The binding site on this HAD family hydrolase from Flavobacteriaceae posed a mixed chemical problem. Small apolar side chains and a tryptophan offered surface to bury, but they lay among aspartates and lysines, whose charges are costly to remove from water without a partner. The binder was a nanobody (VHH). Nothing was assayed, and all structures and effects on binding were model predictions.

Target sequence: MKTILVDAWNTFITESGIDPEIMALLDRFPNPKIIVTNANEEEQAAFGMVNLPYPLYSMSHHPDKTDPYYFECLLKAYELKAEDTVYFEHNADAVASAAAVGIKTHWYDKDLRDHKKLQEFLERSM

Starting nanobody: DVQLVESGGGLVQPGGSLRLSCAASESIAGINALAWYRQGPGEQRELVAVITKKGYIYYADSVKGRFTISRDNAKNMVYLLMSNLRPEDTAVYYCNRDTDAPWGQGTQVTVSS

Structure prediction before any mutation:
């Protein structure tokens, strides 16, 4: 069963809180979910990343998701294989970093917020 | 800061090829990620390809094996070589960078018989 990595700020959570359509969509999948962020503890509090419904992974900028090492460490921390992991993310550099370690990745447009495209990605990737 | 201007679009028959260019107003050597996006008629924008300064590359599944992204830091250029074009590749193509930056005008690619 694949694990779903979820980008935090500008995707799963915004100034308006958790996106309820993303939340509802993810809840339809029995797959494990992990929220991934660059944010340290202080930034997490400032951005409202508290009491989240899924585990949160951060390296507190050491490194950021722009470095494939972030995802290598994440995979090891959760004992995951890249081929058993899928990801959606709004930053193109983080998309490239995750793809470099073999994680199947969907670019999520934070401005359009197309949940039909996201649903199609998740369904076909399982 | 850095301005990115797309060019090289046009009308091409199915199976044809085009090379898109993205000219930067300043050095791109320090920019981590440069990317091509596209927006087809009635479609939402999608990420097509990314190249990082360390050479990591991403392609959307719809273009894998047909498109090639490259960057030339000496010329401050990003390219998208598109081969075996299909009508579904018809779109306005945009180049952008790794930070939140305004979209340019793009370059139109039309694949039609």
């Amino acid at each position: 069963m694949k694990t779903i990595l979820v980008d935090a700020w500008n995707t799963f959570i915004t100034e308006s809180g958790i996106d309820p359509e993303i939340m509802a969509l993810l809840d339809r999948f029995p797959n494990p979910k992990i929220i991934v962020t660059n944010a340290n503890e202080e930034e997490q509090a400032a951005f409202g990343m508290v009491n989240l419904p899924y585990p949160l992974y951060s390296m507190s900028h050491h490194p950021d998701k722009t470095d494939p090492y972030y995802f290598e460490c994440l995979l090891k921390a959760y004992e995951l294989k890249a081929e058993d992991t899928v990801y959606f993310e709004h930053n193109a550099d983080a998309v490239a970093s995750a793809a470099a370690v073999g994680i199947k990745t969907h670019w999520y447009d934070k401005d359009l917020r197309d949940h039909k495209k996201l649903q199609e990605f998740l369904e076909r990737s399982m | 800061d850095v301005q990115l201007v797309e060019s090289g679009g046009g009308l091409v028959q199915p199976g044809g090829s085009l090379r898109l260019s993205c000219a930067a107003s300043e050095s791109i050597a320090g920019i981590n990620a440069l990317a091509w996006y596209r927006q087809g008629p009635g479609e939402q924008r999608e990420l097509v390809a990314v190249i990082t300064k360390k050479g990591y590359i991403y392609y959307a599944d719809s273009v894998k094996g047909r498109f090639t992204i490259s960057r030339d830091n000496a010329k401050n250029m990003v390219y998208l070589l598109m081969s075996n074009l299909r009508p579904e590749d018809t779109a306005v193509y945009y180049c952008n960078r790794d930070t939140d930056a305004p979209w340019g005008q793009g370059t139109q690619v039309t694949v039609s018989s």

Numbering runs sequentially along each chain rather than by an antibody scheme. Initially, binder Y37, L47, V50, Y56 and Y58 covered the apolar surface formed by target P68, A92, V95, A96, A99 and W107. Binder D100 formed a salt bridge with target K110, while binder D98 lay near the like-charged target D93. Each variant was compared with the parent sequence, meaning the best design up to that point.

## Variant 1: K53R/D98P

With K53R/D98P installed, the nanobody was predicted to be a far inferior binder. K53 in CDR2 had made no steady target contact. Proline removed the CDR3 charge near target D93, but it also restricts the backbone, and the variant could not be placed confidently on the target.

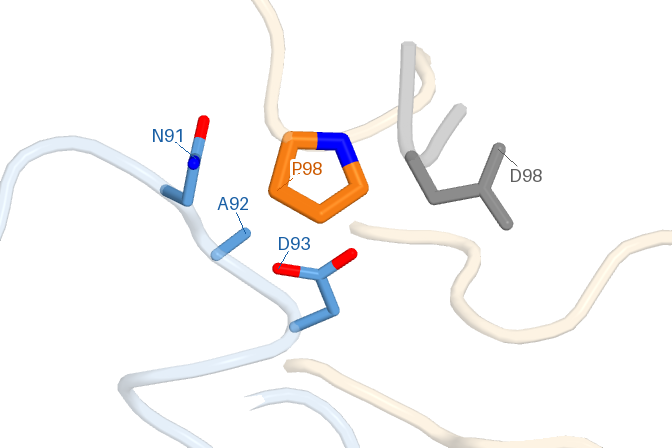
D98P is overlaid on the parent pose beside target N91, A92 and D93, with the old side chain gray, the new one orange and target residues blue. In every panel, a dashed line is a polar contact in that particular model; some don't hold up in repeat predictions, and the text doesn't count them.

## Variant 2: N32H/D98I

Checked in silico, N32H/D98I looked like a large downgrade. N32 in CDR1 had only grazed target T66 and D93, and isoleucine made position 98 apolar. No reliable pose emerged, so relieving the apparent repulsion with target D93 was again insufficient in combination.

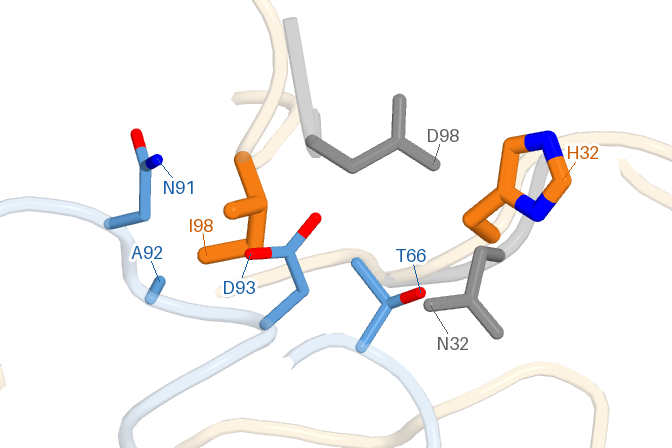
N32H/D98I is overlaid on the parent pose near target T66, N91, A92 and D93.

## Variant 3: A35I/V50W

A35I/V50W was expected to lower affinity sharply. V50 in CDR2 had rested against target A92 and A96, while A35 in CDR1 just reached the first of these. Both substitutions added bulk facing a helix, and crowding may explain why the binding mode became uncertain.

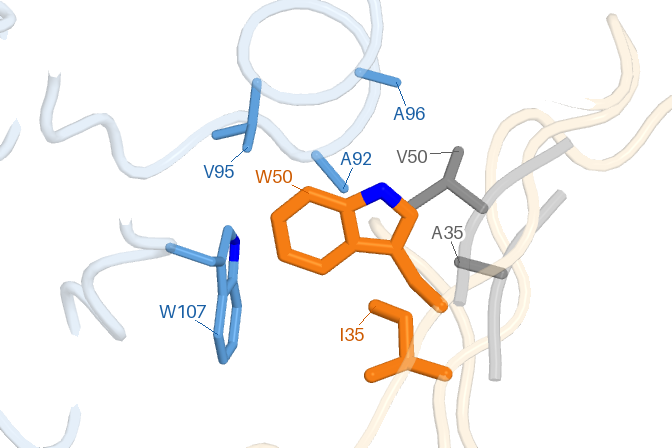
A35I/V50W is shown with target A92, V95, A96 and W107.

## Variant 4: A33G/Y58L

In summary, A33G/Y58L was a major predicted setback. A33 in CDR1 had contacted target D93, and Y58 in CDR2 had covered target V95, A96 and A99. The variant lacked a dependable pose, possibly because it gave up both a methyl group and a broad aromatic face.

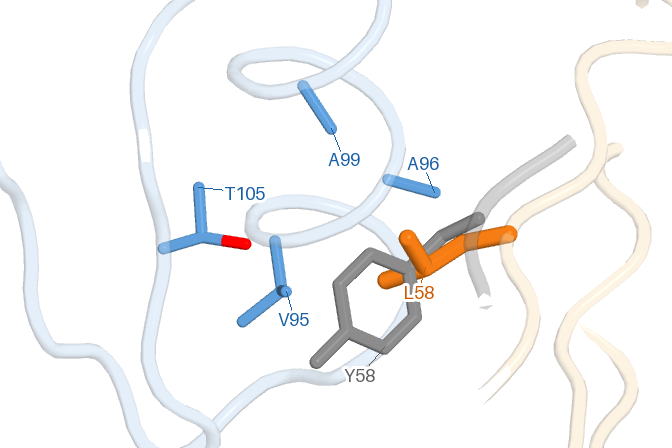
Y58L is shown with target V95, A96, A99 and T105.

## Variant 5: A33Y/Y56W

Carrying A33Y/Y56W, the nanobody was modelled as a much poorer binder. Tyrosine replaced the small side chain against target D93, and tryptophan enlarged the CDR2 ring that had met target P68. Either might have been too bulky, but no trustworthy complex was available to distinguish them.

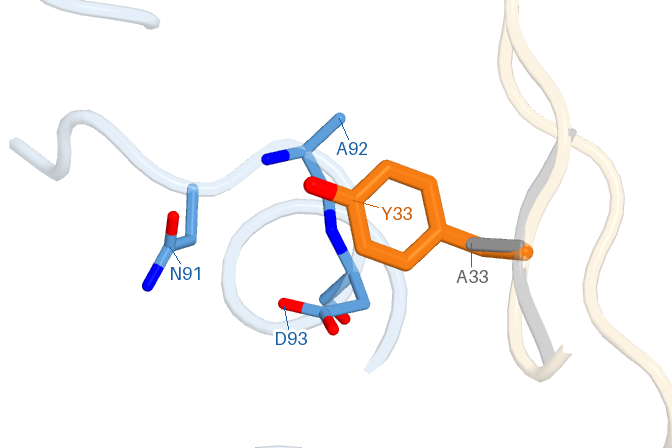
A33Y is superimposed on the parent pose beside target N91, A92 and D93.

## Variant 6: Y56L/Y58A

On computation, Y56L/Y58A appeared to be a severe downgrade. It removed both CDR2 rings, one from target P68 and the other from target V95, A96 and A99, and left the pose unresolved. Alanine could probably replace little of that coverage, although the leucine may also have contributed.

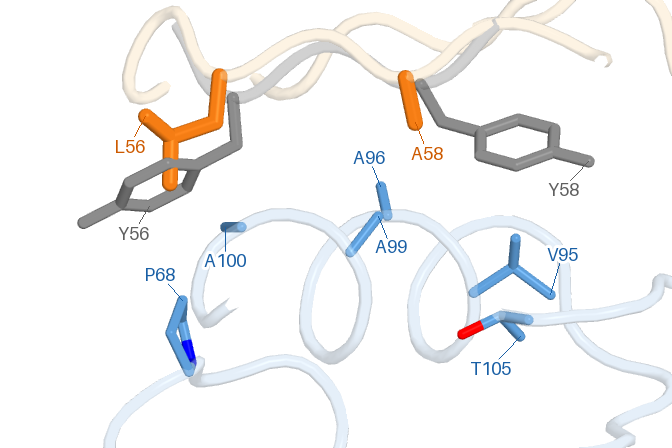
Y56L/Y58A is overlaid on the parent pose near target P68, V95, A96 and A99.

## Variant 7: Y56T/Y58F

Y56T/Y58F was expected to reduce affinity for the target. Threonine shortened the side chain facing target P68, while phenylalanine kept the ring at position 58 without its hydroxyl. Placement remained uncertain, but the loss was milder than with Y56L/Y58A, consistent with some value in that ring.

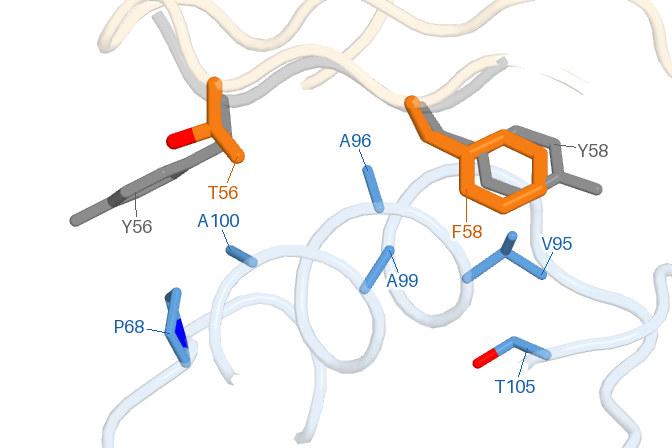
Y56T/Y58F is superimposed on the parent pose near target P68, V95, A96 and A99.

## Variant 8: Y56R/D98Q

The computed verdict on Y56R/D98Q was a large setback. Glutamine neutralized the binder charge near target D93, whereas arginine introduced a charge where tyrosine had met the apolar target P68. That mismatch was a possible cause, though no convincing pose supported it. The starting design remained the parent sequence.

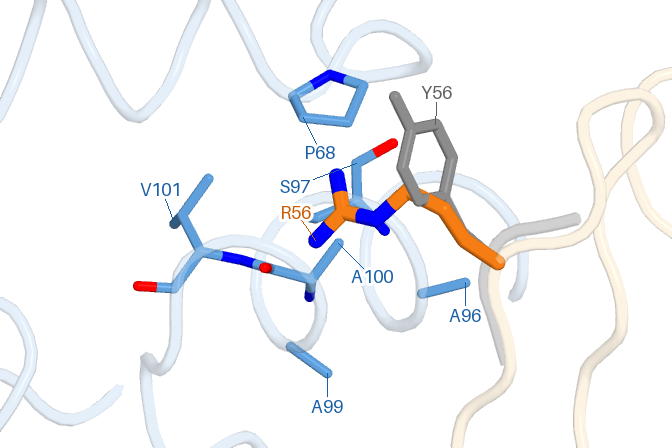
Y56R is overlaid on the parent pose among target P68, A96, S97, A99, A100 and V101.

## Variant 9: Y56I/T99S

With Y56I/T99S in place, the nanobody was predicted to be a superior binder. I56 kept the contact with target P68 and added target A96, suggesting that a compact, branched hydrocarbon suited the space between them. In CDR3, where T99 had lacked a steady partner, S99 touched target H90 and hydrogen-bonded to target N91.

In the framework, R45 gained contact with target W107, while Q44 lost target L112. Neither substitution could be credited alone, and both were carried into the new parent sequence.

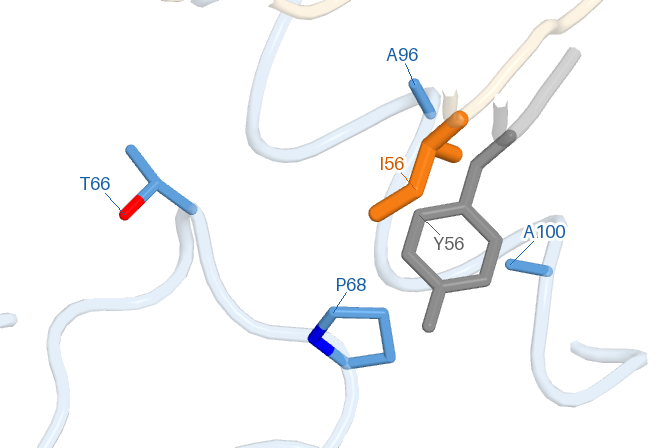
Y56I is shown with target T66, P68, A96 and A100.

## Variant 10: K53R/I56Y

Examined in silico, K53R/I56Y looked like a steep downgrade. Position 53 still had no stable partner. The restored tyrosine kept target P68 but exchanged target A96 for A100. Binder R45 also left target W107 and binder S99 lost target H90 and N91, although Q44 regained target L112. The earlier contact changes were thus reversed with serine still present, suggesting that they had depended on I56.

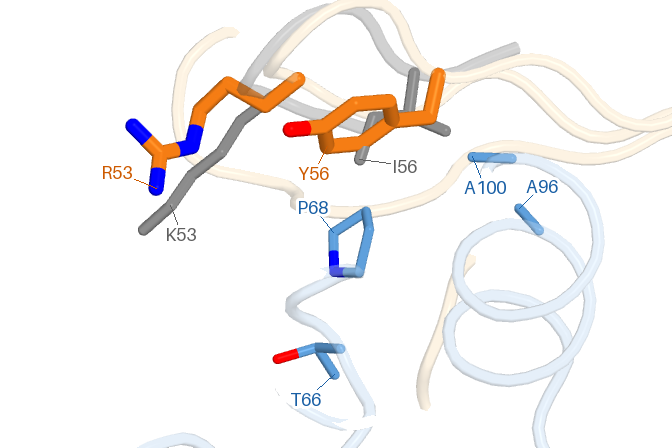
K53R/I56Y is shown with target T66, P68, A96 and A100.

## Variant 11: I28V/K54R

I28V/K54R was expected to raise affinity for the target. In CDR2, K54 had only brushed target D67. R54 lay against that aspartate, formed a salt bridge with it and hydrogen-bonded to the backbone of target T66. Arginine's flat guanidinium group can engage several acceptors at once, which plausibly suited this loop.

Position 28 in CDR1 made no steady contact before or after, so R54 was the likelier contributor, though it was not tested alone. Binder S99 lost its hydrogen bond to target N91. Both substitutions entered the parent sequence.

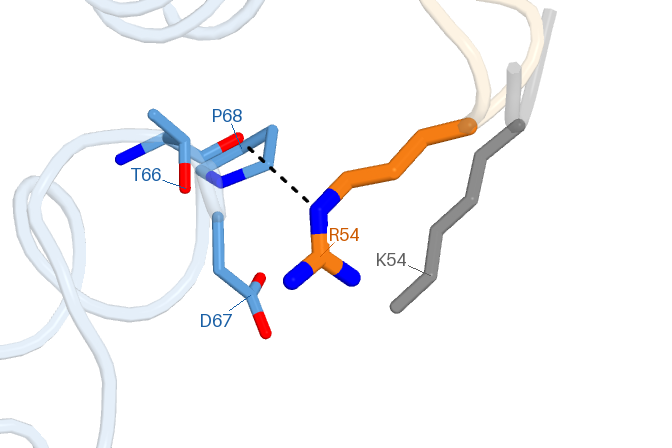
K54R is shown beside target T66, D67 and P68.

## Variant 12: R54K/S99T

Overall, R54K/S99T was a predicted setback. Lysine kept the positive charge but scarcely reached target D67, losing the salt bridge and the backbone bond to target T66. Framework W103 also lost a hydrogen bond to target D111. Neither serine nor threonine at position 99 held a steady contact here, which pointed toward position 54 as the cause.

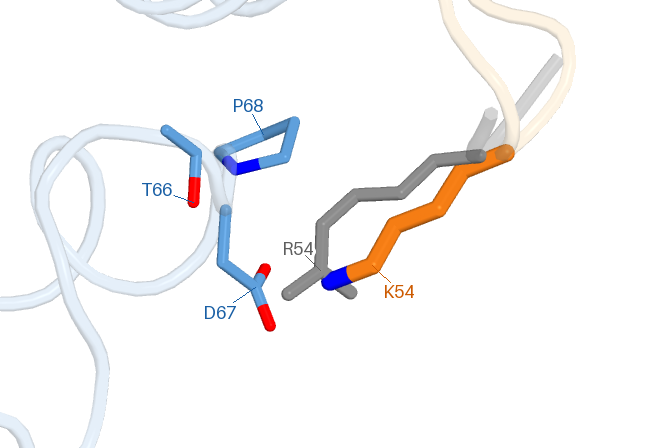
R54K is shown beside target T66, D67 and P68.

## Variant 13: R54L/I56T

With R54L/I56T introduced, the nanobody was computed to be a far weaker binder. Leucine could not reproduce arginine's polar bonds to target T66 and D67, and threonine offered less apolar surface to target P68 and A96. Either loss might explain the absence of a well-defined pose.

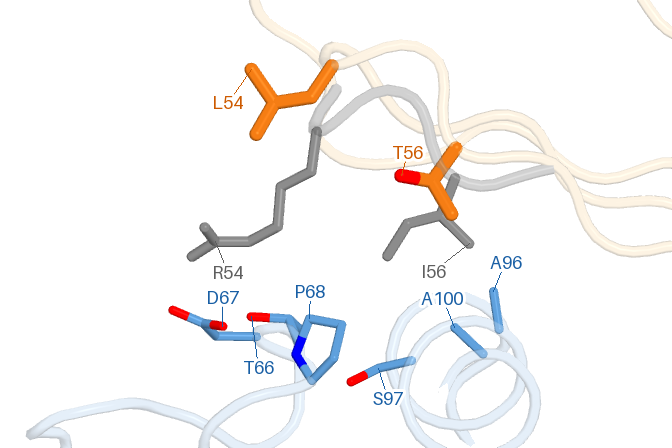
R54L/I56T is overlaid on the parent pose near target T66, D67, P68 and A96.

## Variant 14: V50M/T52N

In the model, V50M/T52N appeared to be a large downgrade. M50 kept target A92 but traded the apolar target A96 for the charged D93. Also in CDR2, T52 had lightly touched target D93 and A96, whereas N52 hydrogen-bonded to the aspartate. The new bond may not have repaid the cost of desolvating that charge and losing valine's fit against the helix.

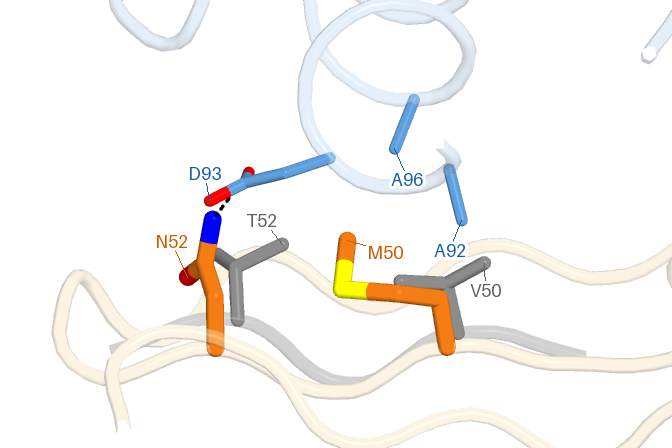
V50M/T52N is shown with target A92, D93 and A96.

## Variant 15: N32R/D98Y

N32R/D98Y was expected to weaken affinity greatly. In the parent sequence, N32 only skimmed target D93, and D98 no longer had a steady target contact. A more positive binder might seem suited to that aspartate, yet no reliable pose was found. The parent's contacts did not explain the loss.

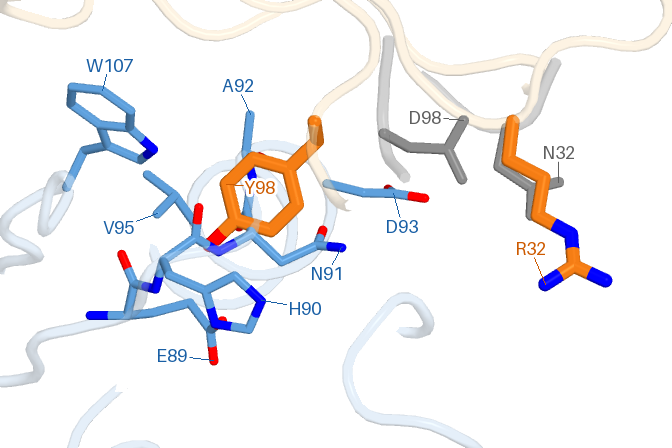
N32R/D98Y is superimposed on the parent pose near target H90, N91, A92, D93 and W107.

## Variant 16: R54K/D98S

In sum, R54K/D98S was a severe predicted setback. It removed the arginine that engaged target T66 and D67, and the binding mode became uncertain. The decline exceeded that of R54K/S99T, hinting that binder D98 mattered despite lacking a steady contact, perhaps by shaping CDR3.

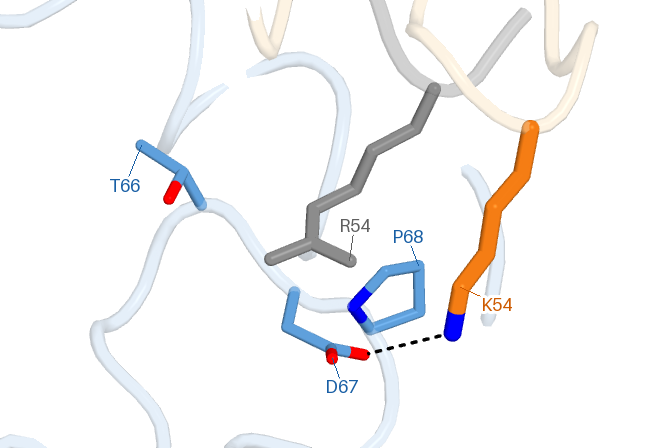
R54K is shown with target T66, D67 and P68.

## Variant 17: R54K/I56Y

Bearing R54K/I56Y, the nanobody was predicted to be a far inferior binder. K54 retained a salt bridge with target D67, but neither the packing against it nor the backbone bond to target T66. Y56 met target P68 without A96. Binder R45 and W103 both lost target W107, and W103 lost its bond to target D111, suggesting that these CDR2 residues influenced how the framework was seated.

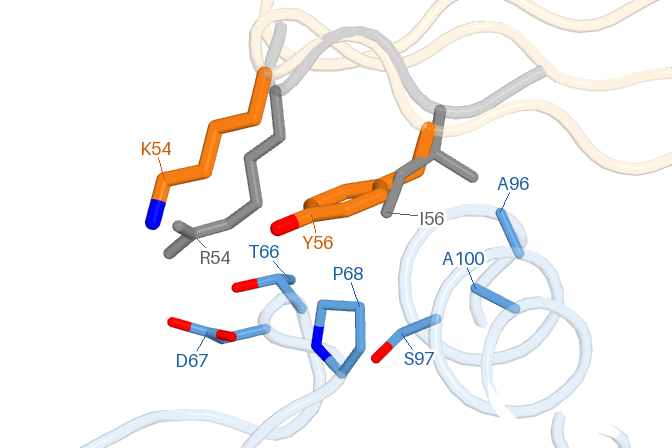
R54K/I56Y is shown with target T66, D67, P68, A96, S97 and A100.

## The resulting design and the target's preferences

The best design was variant 11, which carried I28V/K54R/Y56I/T99S. It was predicted to bind far better than the starting nanobody, and its interface was modelled with confidence.

Final sequence: DVQLVESGGGLVQPGGSLRLSCAASESVAGINALAWYRQGPGEQRELVAVITKRGIIYYADSVKGRFTISRDNAKNMVYLLMSNLRPEDTAVYYCNRDSDAPWGQGTQVTVSS

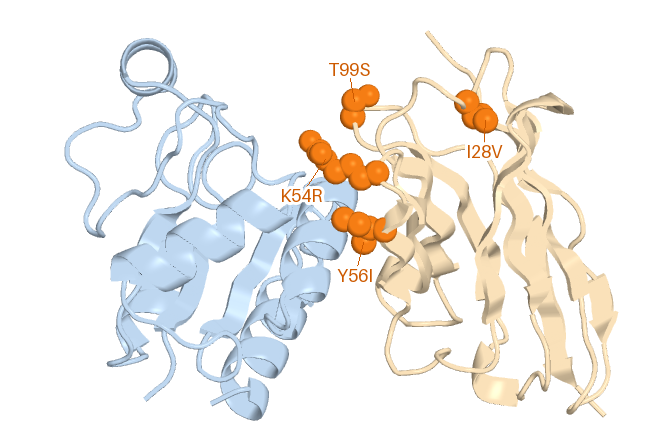
The final complex is shown with the target pale blue, the binder pale orange and the side chains that differ from the start as orange spheres.

The predictions favored an apolar core of moderate bulk. Binder L47 and V50 covered target A92, V95 and A96 between them, the branched I56 spanned target P68 and A96, and the aromatic Y58 lay over target V95, A96 and A99. A small A33 sat against target D93. Framework Y37, R45, L47 and W103 surrounded target W107, although these positions were never varied.

Around that core, the models favored complementary polar groups, notably arginine over lysine at position 54, where it engaged both target D67 and the T66 backbone. Binder R45 and D100 formed salt bridges with target D109 and K110, respectively. Binder W103 hydrogen-bonded to target D111, and Q44 contacted target D114 and K117.

The predictions disfavored variants that enlarged binder V50 or replaced A33, Y58 or D98, as well as those that gave up R54 or I56. Removing an apparent charge conflict or adding a hydrogen bond did not guarantee a gain. Because every substitution was made as part of a pair, these preferences for individual positions remained inferences.